A methionine at the very start of the target chain marks one edge of this binding site, a patch of strands beside a loop rich in alanine and glycine. The target is a small CPxCG-related zinc finger protein from Haloarculaceae, and the binder is a nanobody.

Target sequence: MIVRKHPDARCPHCGSPLYYGLKSEPTGWTARYDCTAAEGCGREFTVGRIDRASVESEDGAYERARQFGDEIYKR

Starting binder sequence: QLQLVESGGGLVQAGGSLRLSCTASGSTYRMGWFRQGPGKEREFVAVIYIRSGITYYVDSVKGRFTISRDNAKNTLYLQMNSLKSEDTAVYYCAAARYAGSTYDYWGKGTRVTVSS

Every structure and effect described here is computed, not measured. Numbering runs sequentially along each chain, without an antibody scheme. Mutated residues always belong to the binder, and their contact partners to the target.

Tyr56 rests against the target's Met1, Asp34 and Glu44, hydrogen bonding to both acids. Does Tyr56Glu compromise binding? Yes, predicted binding is severely compromised. No reliable bound arrangement emerges, probably because a negative charge replaces a hydrogen bond donor beside two carboxylates.

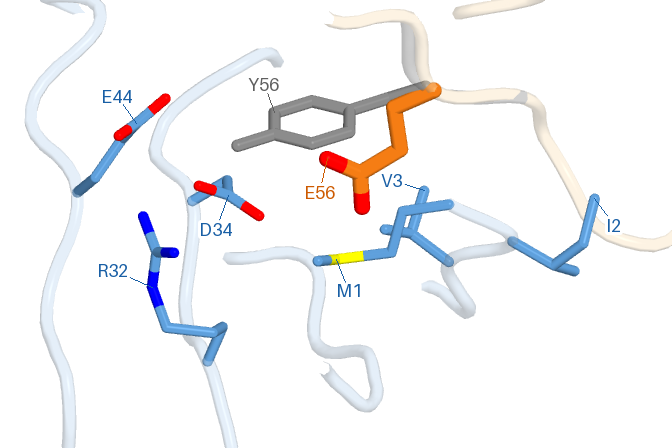
Tyr56Glu overlaid on the earlier pose, with the old side chain gray, the new one orange, and target residues including Met1, Asp34 and Glu44 blue. These views use one predicted model apiece and draw its polar contacts as dashes; the description keeps to bonds found in a majority of the models.

Arg30 hydrogen bonds to Gly40's backbone, Gly100 grazes Cys41 and Arg43, and Thr102 leans on Gly40. Would Arg30Tyr, Gly100Trp and Thr102Phe together be a gain or a loss? A large predicted loss. Three aromatic side chains may crowd the target loop, though none can be blamed individually.

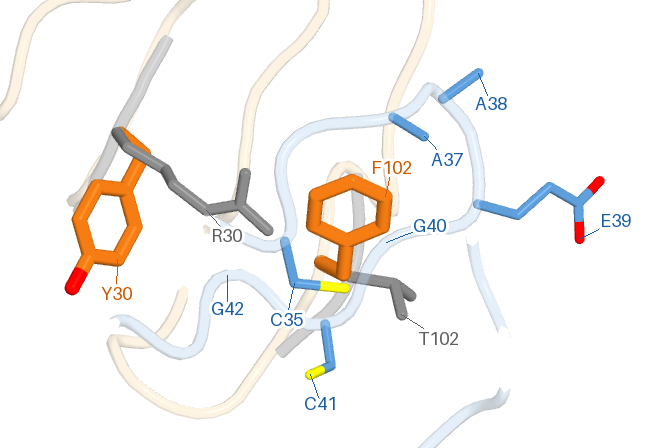
Thr102Phe and Arg30Tyr overlaid near target Glu39, Gly40, Cys41 and Gly42.

Tyr49 only brushes Gly42 and Glu44. Does Tyr49Lys sacrifice binding strength? No, predicted strength improves, and this becomes the working design, the base for further mutations. Lys49 forms salt bridges with Asp34 and Glu44 and a hydrogen bond to Gly42's backbone. Matching the acids' charge apparently outweighs losing the hydrogen bond from binder Tyr103 to Thr36.

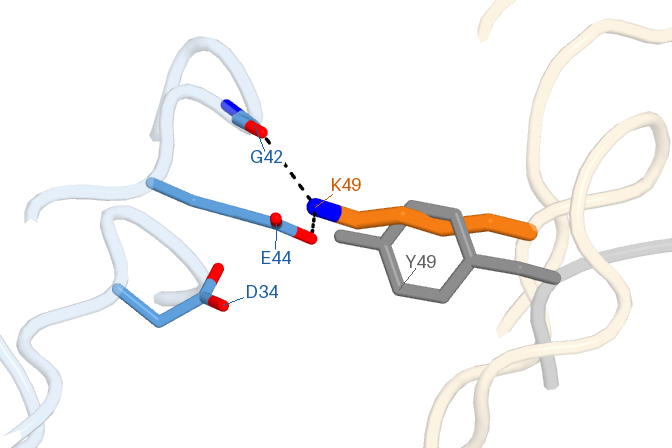
Tyr49Lys with target Asp34, Gly42 and Glu44.

Tyr98 has no lasting contact with the target. What happens to affinity when Tyr98Thr is introduced? Computed affinity holds about steady. Threonine makes no lasting contact either, which likely explains the indifference, and the working design keeps tyrosine.

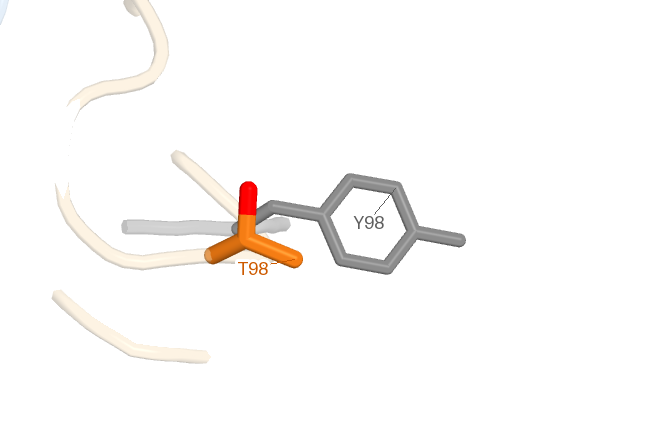
Tyr98Thr, with no target residue close enough to draw.

Thr55 pairs its backbone with Met1's, Tyr56 hydrogen bonds to both acids, and Ser101 skims Gly40 and Cys41. Would you call Thr55Phe with Tyr56Arg and Ser101Trp a gain, a loss or neutral? A large modelled loss. Arginine's charge may not replace the tyrosine ring's fit, although either new aromatic could also interfere.

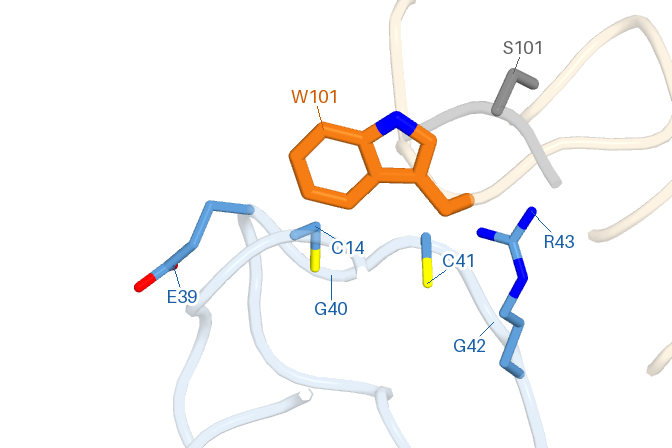
Ser101Trp overlaid near target Gly40, Cys41 and Arg43.

Arg30 now hydrogen bonds to the backbones of Gly40 and Cys41, Lys49 bridges the acids, and Gly100 grazes Cys41 and Arg43. If Arg30Gln, Lys49Ser and Gly100Met were the only differences, would binding remain the same? No, it is predicted to decrease sharply. Removing two positive side chains with polar contacts is a plausible cause.

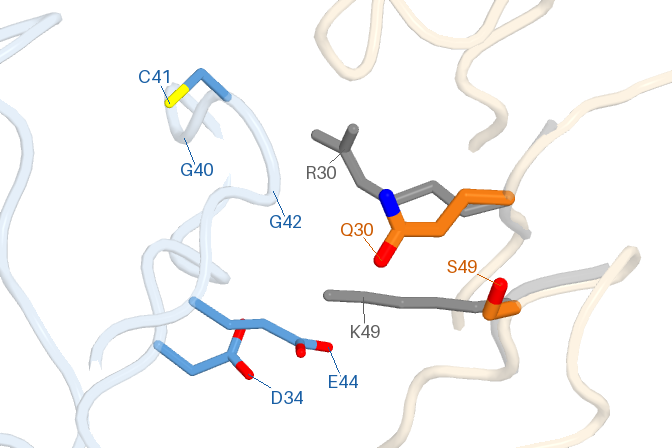
Arg30Gln and Lys49Ser overlaid near target Asp34, Gly40, Cys41 and Glu44.

Thr102 lies against Glu39 and Gly40, while Arg30 holds the loop backbone and Lys49 the acids. Do Arg30Leu, Lys49Tyr and Thr102Pro compromise binding? Yes, expected binding is far weaker. The starting design accommodates Tyr49, so leucine's inability to hydrogen bond through its side chain, or proline's rigidity, probably adds to the cost of the salt bridges.

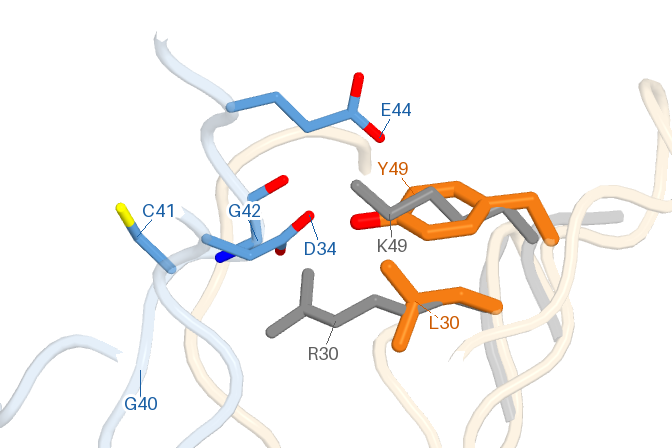
Lys49Tyr and Arg30Leu overlaid near target Asp34, Gly40, Gly42 and Glu44.

Besides bonding to Gly40 and Cys41, Arg30 rests on Gly42. Would Arg30Val alone be a gain or a loss? A large computed loss. This isolates the arginine and suggests that its reach and hydrogen bond donors matter, since valine offers neither.

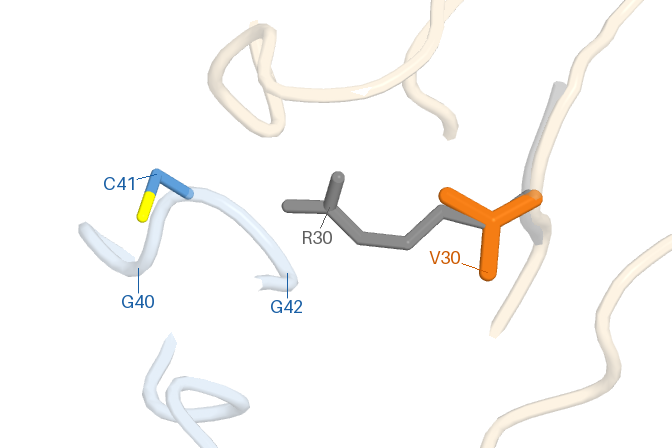
Arg30Val overlaid near target Gly40, Cys41 and Gly42.

Tyr103 sits against Ala38. Does Tyr103Ala sacrifice binding strength? Yes, much of the predicted strength goes. A methyl group presumably cannot cover the target loop as the broad ring does.

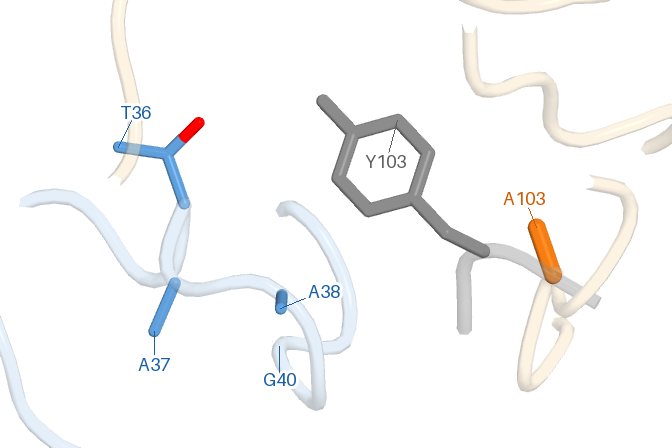
Tyr103Ala overlaid near target Thr36, Ala37 and Ala38.

Tyr98 lacks a steady partner, Gly100 brushes Cys41 and Arg43, and Thr102 meets Glu39 and Gly40. What happens to affinity with Tyr98Thr, Gly100Tyr and Thr102Gly? Predicted affinity rises, and all three enter the working design. Tyr100 settles against Arg43, Gly102 just skims Gly40 and Cys41, and Thr98 stays unengaged, while binder Arg30 loses its bond to Cys41. Since Tyr98Thr alone is neutral, the benefit probably comes from the new ring, the room left by glycine, or both.

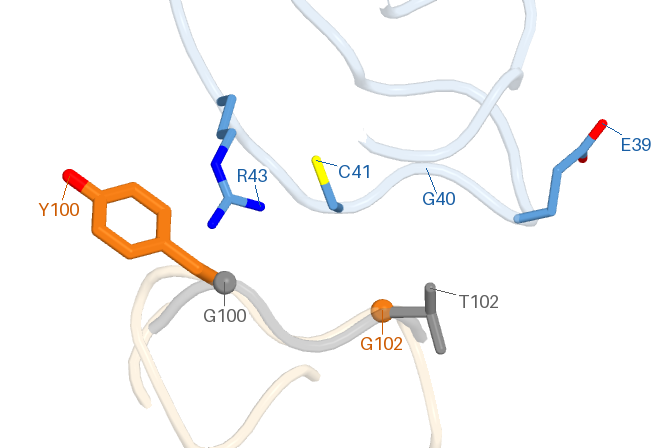
Thr102Gly and Gly100Tyr with target Glu39, Gly40, Cys41 and Arg43.

Ala99 makes only glancing contact with Cys41 and Gly42. Is Ala99Ser a gain, a loss or neutral? A predicted gain, and it joins the working design. Ser99 has no steady target partner, so its contacts do not explain the improvement.

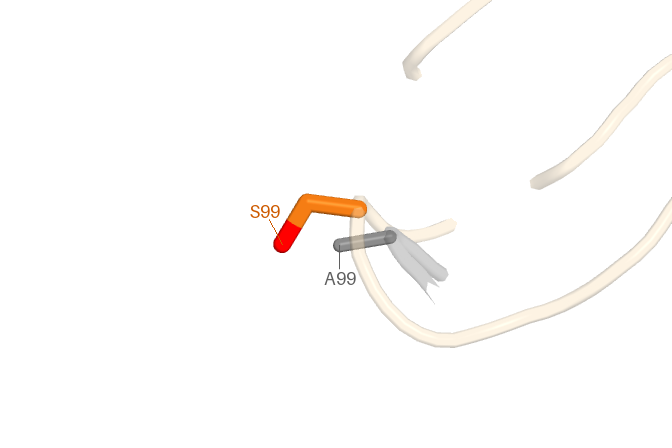
Ala99Ser, with no target residue near enough to show.

In this working design, Tyr103 rests on Thr36 and again hydrogen bonds to it. If Tyr103Arg were the only difference, would binding remain the same? No, modelled binding drops steeply. With both alanine and arginine faring badly, the position seems to need the ring's shape, beyond mere length or hydrogen bonding.

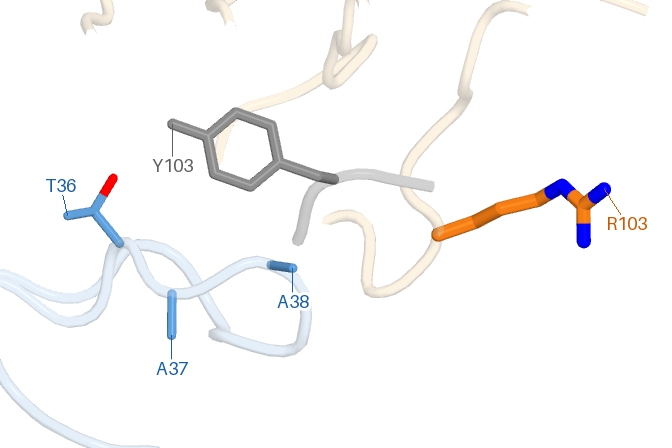
Tyr103Arg overlaid near target Thr36, Ala37 and Ala38.

Arg30 now only grazes Cys41 and Gly42, and Tyr100 just reaches Cys41, but Tyr56 still engages Met1 and both acids. Do Arg30Leu, Tyr56Asn and Tyr100Thr compromise binding? Yes, predicted binding suffers greatly. Asparagine may be too short to span tyrosine's partners, though the other mutations could contribute.

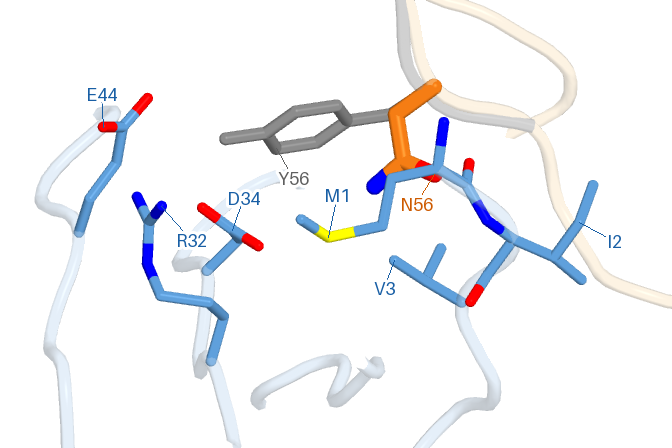
Tyr56Asn overlaid near target Met1, Asp34 and Glu44.

Lys49 retains its salt bridge to Glu44, Tyr56 bonds to both acids, and Gly102 skims Gly40 and Cys41. Would Lys49His, Tyr56Lys and Gly102Leu be a gain or a loss? A large expected loss. Moving the lysine probably fails to rebuild the network around the acids, and leucine may crowd the loop.

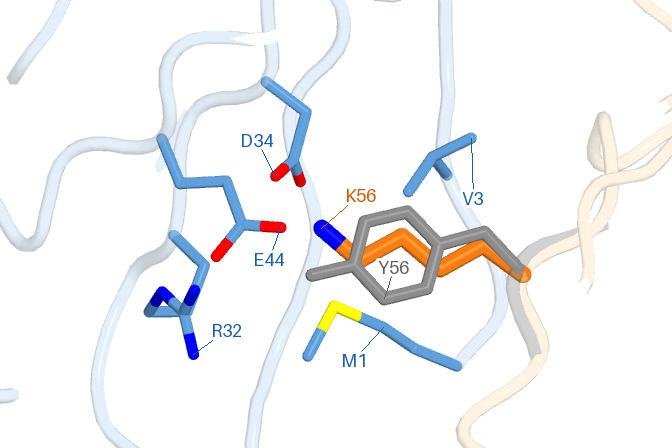
Tyr56Lys overlaid near target Met1, Arg32, Asp34 and Glu44.

Arg30 and Gly102 lightly touch the target around Cys41, while Ala96 has no steady partner. Do Arg30Asp, Ala96Ser and Gly102Pro sacrifice binding strength? Yes, computed strength falls a long way. Such faint contacts explain little, although aspartate could repel backbone carbonyls and proline could distort the binder's loop.

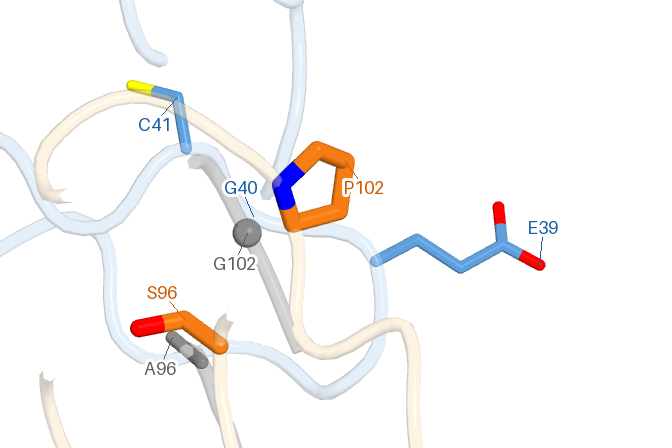
Gly102Pro and Ala96Ser with target Glu39, Gly40 and Cys41.

Arg30 and Ser101 both brush Cys41, and Tyr103 holds Thr36. What happens to affinity with Arg30Ser, Ser101Met and Tyr103Ile? Predicted affinity falls sharply. The single mutations at 30 and 103 make both positions suspects, but their shares cannot be separated here.

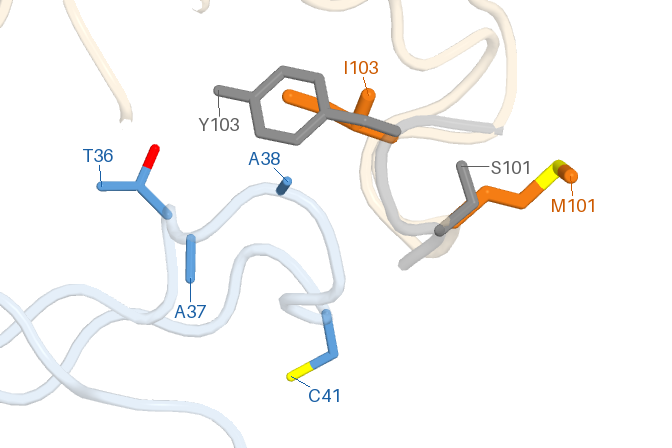
Tyr103Ile and Ser101Met overlaid near target Thr36, Ala38 and Cys41.

The best design overall carries Tyr49Lys, Tyr98Thr, Ala99Ser, Gly100Tyr and Thr102Gly, and is predicted to bind far better than the start.

Final binder sequence: QLQLVESGGGLVQAGGSLRLSCTASGSTYRMGWFRQGPGKEREFVAVIKIRSGITYYVDSVKGRFTISRDNAKNTLYLQMNSLKSEDTAVYYCAAARTSYSGYDYWGKGTRVTVSS

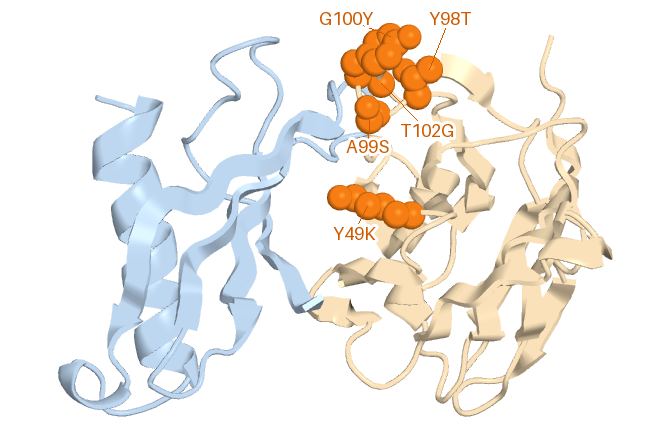
The whole final complex, with the target pale blue, the binder pale orange, and side chains that differ from the start as orange spheres.

The predictions favor a binder that meets the target's Asp34 and Glu44 with a tyrosine at 56 and a lysine at 49, and covers the loop around Thr36 with a tyrosine at 103. They also favor arginine at 30, despite its faint final contacts. Serine at 99 helps for unclear reasons, while tyrosine at 100 and glycine at 102 are supported only in combination.

The rest of the modelled interface is not tested residue by residue. Binder Thr55, Tyr57 and Asp59 pair backbones with the target's first strand, Asp59 forms a salt bridge with Arg4, and Lys62 rests on Ile2. The binder's aromatic Phe34 and Trp106 cover Ala38, and its Phe44 meets Val3, Tyr19 and Thr36.

The predictions argue against placing an acid at 56, shortening Arg30 to a hydrophobic residue, or removing the ring at 103. Every design that replaces one of these three residues fares far worse and lacks a reliable predicted complex.